User: The target is a Bet v I/Major latex protein domain-containing protein from leotiomyceta, and the binder is an 88-residue minibinder.

Target: MSKSSLVHYTTVTRDVDAPIGELWGLVAGFGAEKAWYPGAISVSLEGFGLGSIRTFDYVYPAGKNKGKRYTFSEELTECDASKHSMTFRVRRPDYPDMIAFGTTVLDSLGPNKSRFRWIAEGSPLPDEYMAVLREDLDERFDRLIVAMANQLVKDD

Starting binder: HSSEEFYKIILNSIKFLKDIIKQLFKDYKNGLMKKKRVLAVVYQYLFAVQQILDDIEKDSKSGLSKEELEKLKKEFEELKKIYEKIKQ

Predicted structure:
């Protein structure tokens, strides 16, 4: 799949009352997400650095899918720490043929405020699958950003 | 498709981790990241690398030469020194 055939699935943006480095520290801990990731029963890491794969044993913690459990994986494909940006390829069993990428980008809005963007893009999907996926990702990404913000408050 | 290719993959991953650690340190020095967070991230990296090197050393099936493994261990020692310096 070339990147010219990828379509935008969704972007979730939240401003977080935290220094950019603190948020980046949670993002950059690729494989250590059990500490903050809602619904992660376990997280394992194969390899390290670029090309490493984090695998989640996951249960939906809220919403209409609450209690549904499955295993998914994410491969670290790009990372530019100087821009606080990370991209990973997602493999989900509920979308077995999907080519999908997530990108997290942080921007500083000041010494104690940051903008978090979580971007999803991937292969074209039938319209009904696309609508379901967008709703799922919007809820998931928002929940994840909030969880990271809450984790930083706890760690103060 | 050889031990040489596998060696390069591991080496590049260690160098990548060094680059990430440098940026963590910049954020820390600029007051944008706490020491506790830097240490937690770096420790996770060290743990991951140590596990892989232990597996390689224990399992001769990796195909890495003794020289290649020693070079990887030296690169990893540089990461450990960074962690100890931050920890002080």

How does the binder sit?

Advisor: Its first helix lies along the target's Phe48–Leu50 loop and reaches Ala81 and His84. A connecting loop hydrogen-bonds to the backbone of target Gly21 and Glu22. The second helix runs from the target's acidic Glu22 and Asp155, past Ala28, back to Phe48. All structures and binding changes here come from a computer model, not from measurement.

User: The baseline is the best design so far, and substitutions are always in the binder. Lys36 grazes target Asp155, while Gln44 and Tyr45 hydrogen-bond to the backbone of target Phe30 and Ala28. Does it attach better after Lys36→Arg/Gln44→Glu/Tyr45→Trp?

Advisor: No, it is predicted to attach less well. Arg36 bonds to the target's Asp155 backbone, but Glu44 loses contact and Trp45 only rests on target Ala28. The two lost hydrogen bonds probably outweigh the new one.

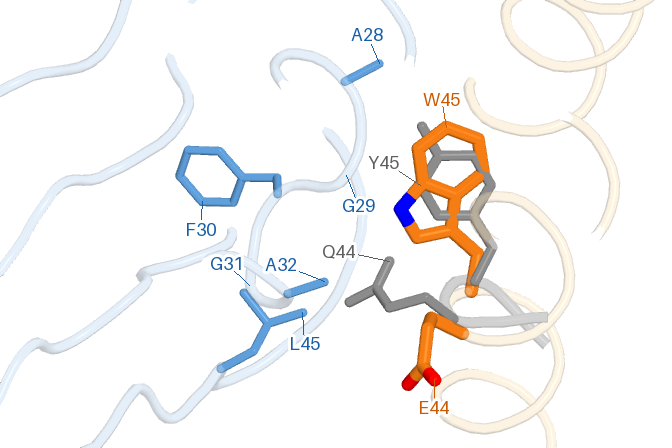
Gln44→Glu/Tyr45→Trp near target Ala28 and Phe30, with old side chains gray, new ones orange and target residues blue. In every panel, a dashed line is a polar contact in that particular model; the discussion ignores those that don't recur across predictions.

User: Gln23 touches target Ala81 and Ser82. Lys34 forms a salt bridge with target Asp156, and Arg37 with Glu22 and Asp155. Would Gln23→Met/Lys34→Leu/Arg37→Gly bind weaker or stronger?

Advisor: Much weaker, the model predicts, and it finds no reliable placement. Removing two positive charges facing an acidic patch is a plausible cause, and glycine may also loosen the helix.

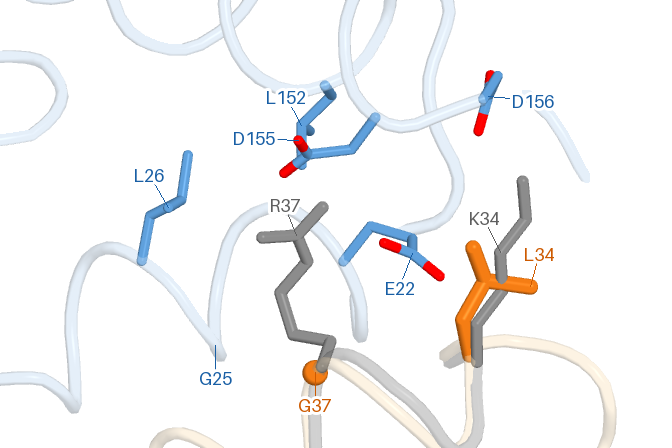
Arg37→Gly/Lys34→Leu near target Glu22, Asp155 and Asp156.

User: Ile10 brushes target Phe48, and Ile21 has no lasting contact. Is the binder improved by Ile10→Val/Ile21→Val/Gln23→Ala?

Advisor: It appears not; predicted binding holds steady. The valines behave as before, and Ala23 keeps target Ala81 but drops Ser82, suggesting that glutamine's reach matters little.

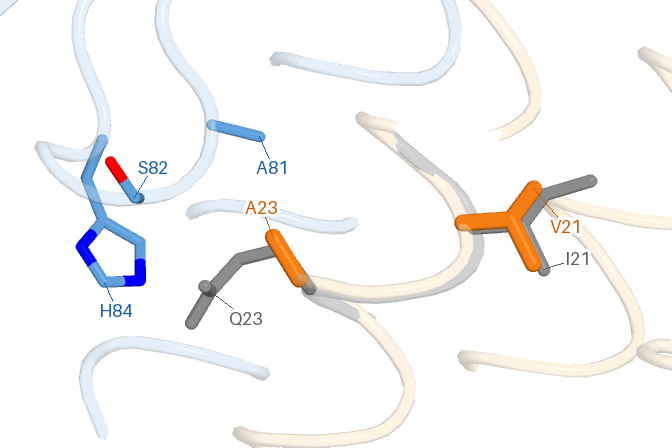
Gln23→Ala/Ile21→Val with target Ala81, Ser82 and His84.

User: Asp27 hydrogen-bonds to target His84, and Ile52 rests on target Gly47 and Phe48. How would Asp27→Glu/Ile52→Thr fare?

Advisor: Better, by prediction, so this becomes the baseline. Glu27 keeps the His84 bond, and Thr52 touches only Phe48. Binder Ile20 gains target Ala81, while Ser13 loses its bond to the target's Phe48 backbone. The longer acid may reach the histidine more comfortably, but neither substitution is tested alone.

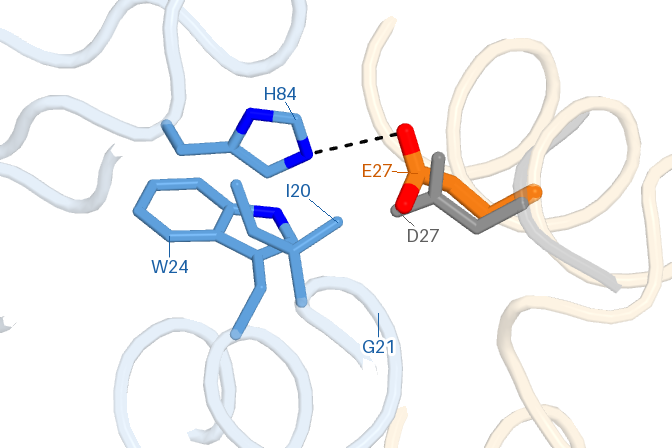
Asp27→Glu beside target Gly21 and His84.

User: Val49 lies against target Phe48, and Gln51 bonds to the backbone of target Leu45. Would Val49→Met/Gln51→Lys bind better or worse?

Advisor: Neither; the prediction is about the same. Met49 still covers Phe48, and Lys51 hardly reaches Leu45. Binder Ser13 regains its bond, perhaps offsetting the loss.

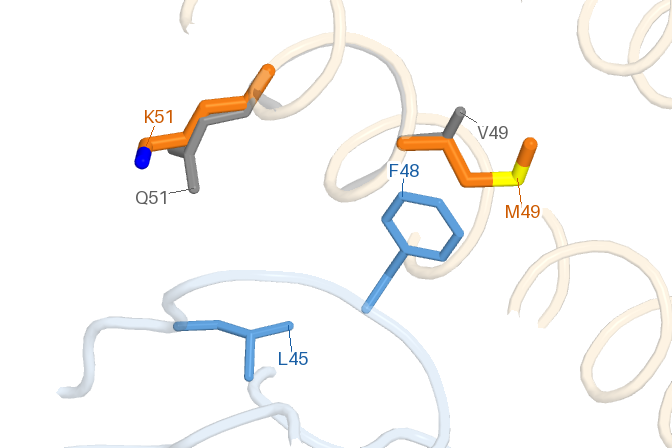
Val49→Met/Gln51→Lys beside target Leu45 and Phe48.

User: Phe16 sits on target Gly49, Leu50 and Cys79. Does the binder attach better after Phe16→Tyr/Tyr45→Asn?

Advisor: No, far less well in the model. Tyr16 adds target Leu76, but Asn45 loses the bond to target Ala28. Asparagine is probably too short, and the new tyrosine hydroxyl may be unwelcome among nonpolar neighbours.

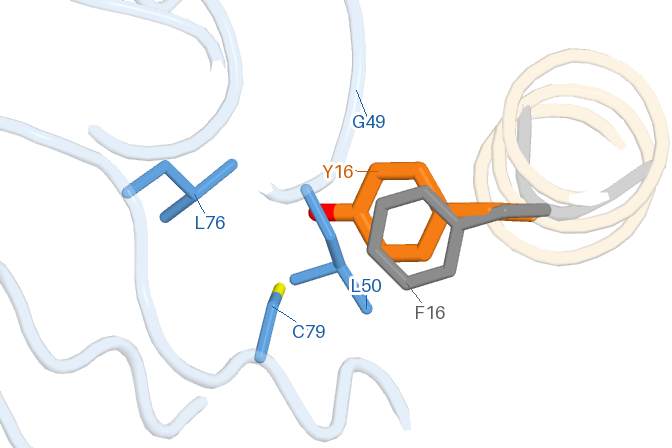
Phe16→Tyr beside target Leu50, Leu76 and Cys79.

User: Binder Ile20 touches target Ala81, and Arg37 holds its salt bridges. Would Ile20→His/Arg37→His bind weaker or stronger?

Advisor: Far weaker, most likely, with no dependable modelled arrangement. Histidine is shorter than arginine and mostly uncharged, so it probably serves the acidic patch poorly. His20 may contribute too.

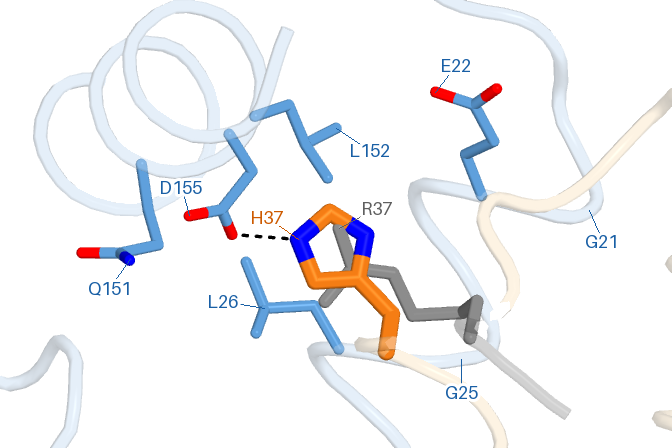
Arg37→His near target Glu22 and Asp155.

User: Binder Ile20 and Gln23 share target Ala81, and binder Ala48 skims target Leu45, Gly47 and Phe48. Is Ile20→Leu/Gln23→Ile/Ala48→Val an improvement?

Advisor: It appears not; predicted binding worsens. Leu20 only grazes target Trp24 and Ala81, Ile23 keeps glutamine's contacts, and Val48 presses on Leu45 and Phe48. Looser packing at 20 or crowding at 48 could be responsible, but the contacts don't settle it.

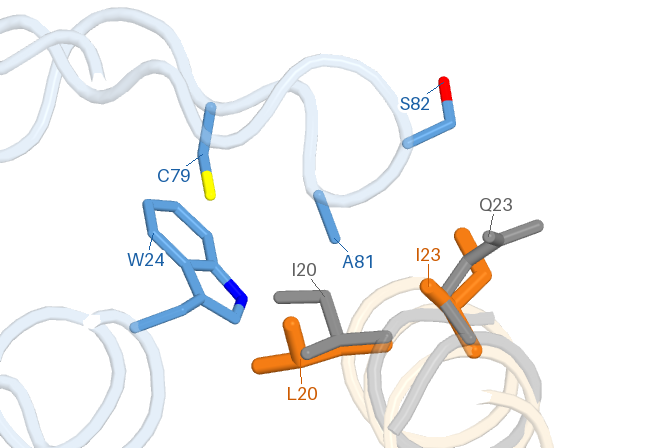
Gln23→Ile/Ile20→Leu near target Trp24, Ala81 and Ser82.

User: Ile10 and Ser13 now both rest on target Phe48, with Phe16 alongside on Gly49, Leu50 and Cys79. How would Ile10→Leu/Ser13→Asn/Phe16→Leu fare?

Advisor: Better, the model expects, and all three are carried forward. Leu10 stays on Phe48, Leu16 keeps only Leu50, and binder Ile20 picks up target Cys79. Asn13 hydrogen-bonds to the backbone of both Phe48 and Leu50. An amide can donate and accept at once, which may explain the gain, though Asn13 is not tested separately.

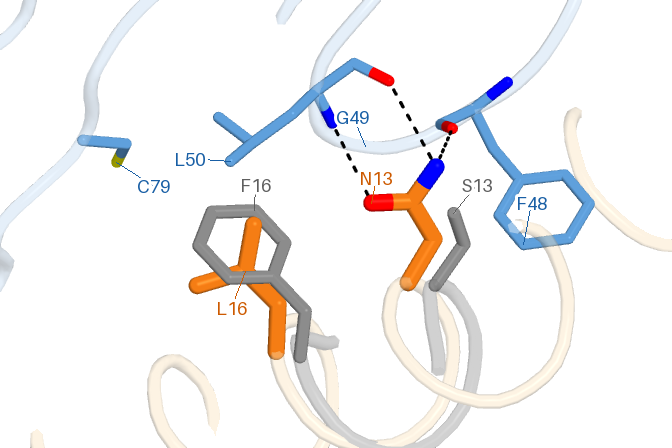
Phe16→Leu/Ser13→Asn along target Phe48, Gly49 and Leu50.

User: Leu24 just reaches target Trp24, while Gln44 and Tyr45 make their backbone bonds. Would Leu24→His/Gln44→Glu/Tyr45→Arg bind better or worse?

Advisor: Worse than the baseline, by prediction. His24 meets Trp24 and Arg45 keeps the bond to target Ala28, but Glu44 loses the one to Phe30. Glutamate lacks glutamine's hydrogen-bond donor, and arginine may not replace tyrosine's ring packing.

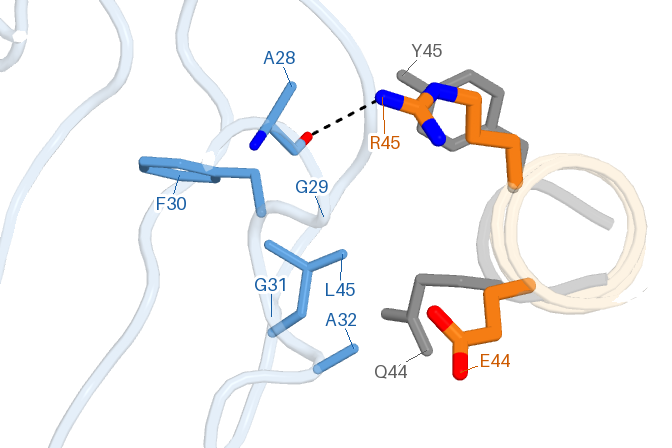
Gln44→Glu/Tyr45→Arg near target Ala28, Phe30 and Ala32.

User: Leu16 touches target Leu50, Glu27 bonds to target His84, and Val49 meets target Phe48. Does the binder attach better after Leu16→Ile/Glu27→Phe/Val49→Ser?

Advisor: No, the modelled attachment is much poorer. Ile16 and Ser49 keep their partners. Phe27 spreads over target Ile20, Gly21, Trp24 and His84 without a hydrogen bond. The ring may be too bulky, and serine offers Phe48 less nonpolar surface.

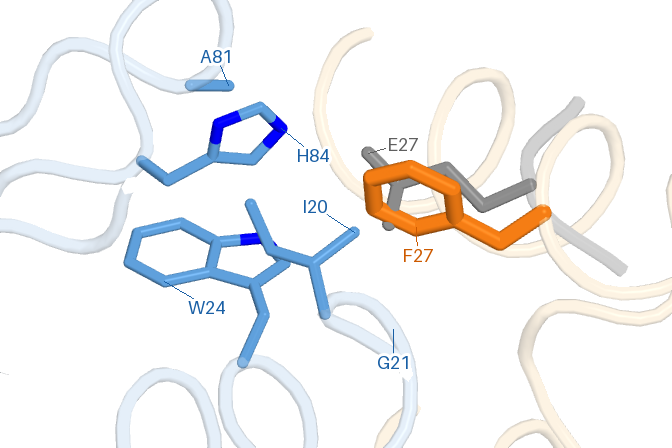
Glu27→Phe among target Ile20, Gly21, Trp24 and His84.

User: Ile14 rests on target Phe48, and Gln23 on target Ala81 and Ser82. Would Ile14→Met/Gln23→Val bind weaker or stronger?

Advisor: Probably neither; the predictions are roughly equal. Both keep the same partners, so modest nonpolar side chains seem sufficient.

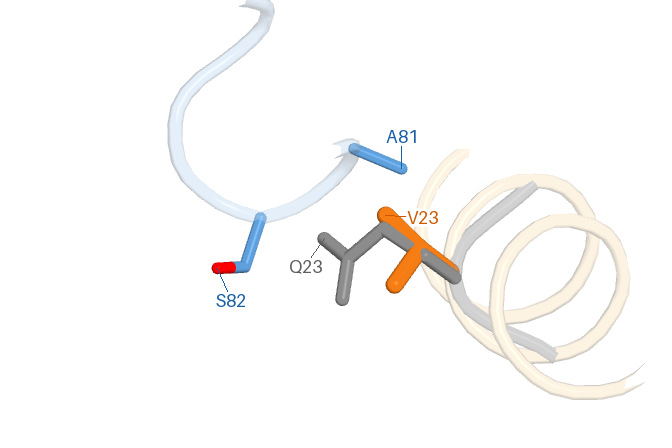
Gln23→Val beside target Ala81 and Ser82.

User: Arg37 touches target Glu22 and Gly25 besides making its salt bridges, and Tyr45 lies on and bonds to target Ala28. Is Arg37→Lys/Tyr45→Ile an improvement?

Advisor: It appears not; computed binding declines. Lys37 keeps both salt bridges but leaves Gly25, and Ile45 loses the target altogether. With the charge preserved, the missing tyrosine is the likelier cause.

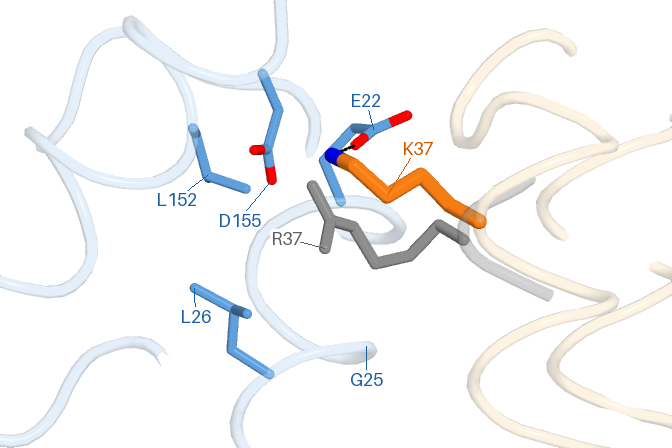
Arg37→Lys near target Glu22, Gly25 and Asp155.

User: Leu16 meets target Leu50, Glu27 bonds to target His84, and Lys34 pairs with target Asp156. How would Leu16→Phe/Glu27→Ser/Lys34→Tyr fare?

Advisor: Likely on par with the baseline, the model says. Phe16 regains target Gly49 and Cys79, Ser27 loses His84, and Tyr34 keeps the backbone bond to target Glu22 without the salt bridge. Both lost interactions seem dispensable, unless Phe16 compensates.

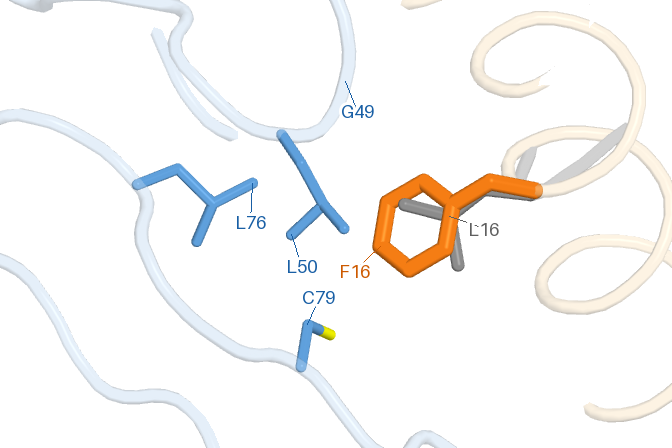
Leu16→Phe beside target Gly49, Leu50 and Cys79.

User: Leu24 lightly touches target Trp24, and binder Ala48 lightly touches target Leu45, Gly47 and Phe48. Would Leu24→Phe/Ala48→Asn bind better or worse?

Advisor: Neither; predicted binding is about the same. Phe24 settles on target Trp24 and Ala28, and Asn48 on Leu45. Binder Gln44 and Gln51 lose their backbone bonds, possibly cancelling the extra packing.

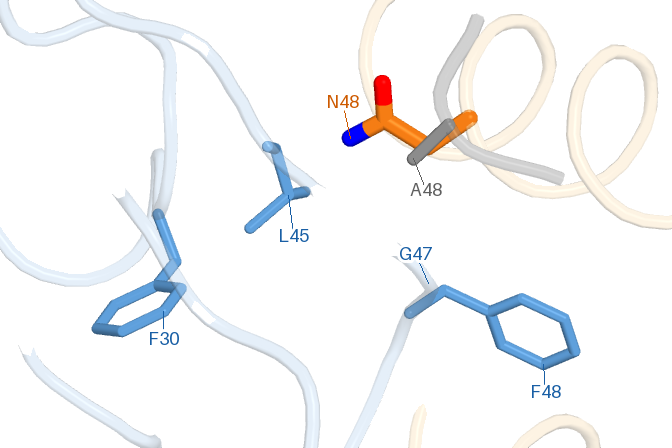
Ala48→Asn near target Leu45, Gly47 and Phe48.

User: Leu10 lies on target Phe48, Glu27 on target His84, and Val41 on target Gly25 and Ala28. Does the binder attach better after Leu10→Ala/Glu27→Tyr/Val41→Gln?

Advisor: No, it is predicted to attach far less well. Tyr27 still bonds to His84, but Ala10 and Gln41 make only glancing contact, and binder Leu32 loses its backbone bond to target Gly21. Bulk at 27 may again displace the binder, alongside poorer packing at 10 and 41.

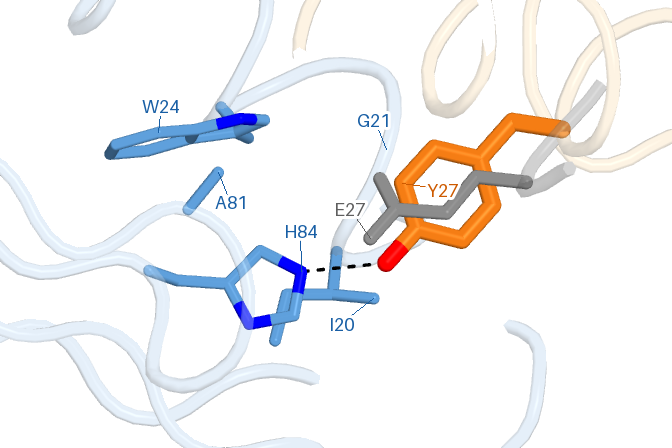
Glu27→Tyr among target Gly21, Trp24 and His84.

User: Which design comes out best?

Advisor: The one from round nine, carrying Ile10→Leu/Ser13→Asn/Phe16→Leu/Asp27→Glu/Ile52→Thr. It is predicted to bind far better than the start, with a confidently modelled interface.

Final binder: HSSEEFYKILLNNIKLLKDIIKQLFKEYKNGLMKKKRVLAVVYQYLFAVQQTLDDIEKDSKSGLSKEELEKLKKEFEELKKIYEKIKQ

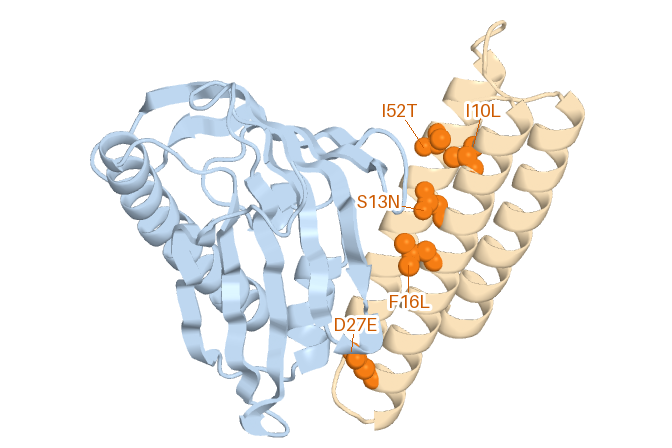
The final complex, with the target pale blue, the binder pale orange and side chains that differ from the start as orange spheres.

User: What does this target want from a binder?

Advisor: The predictions favor surrounding target Phe48 with nonpolar side chains at binder positions 10, 14, 17 and 49, with threonine accepted at 52. Asn13 bonds to that loop's backbone, leucine or phenylalanine at 16 covers target Leu50, and binder Ile20 covers Cys79 and Ala81.

They also favor Arg37 facing target Glu22 and Asp155, compact Val41 against the target's helix, and Gln44 and Tyr45 bonding to its backbone. Glu27 suits target His84, though serine is tolerated, and position 23 accepts alanine or valine.

Avoid losing the charge at 37, replacing Tyr45, or placing glutamate at 44 or an aromatic ring at 27. Each recurs in designs predicted to bind worse, though always alongside other substitutions.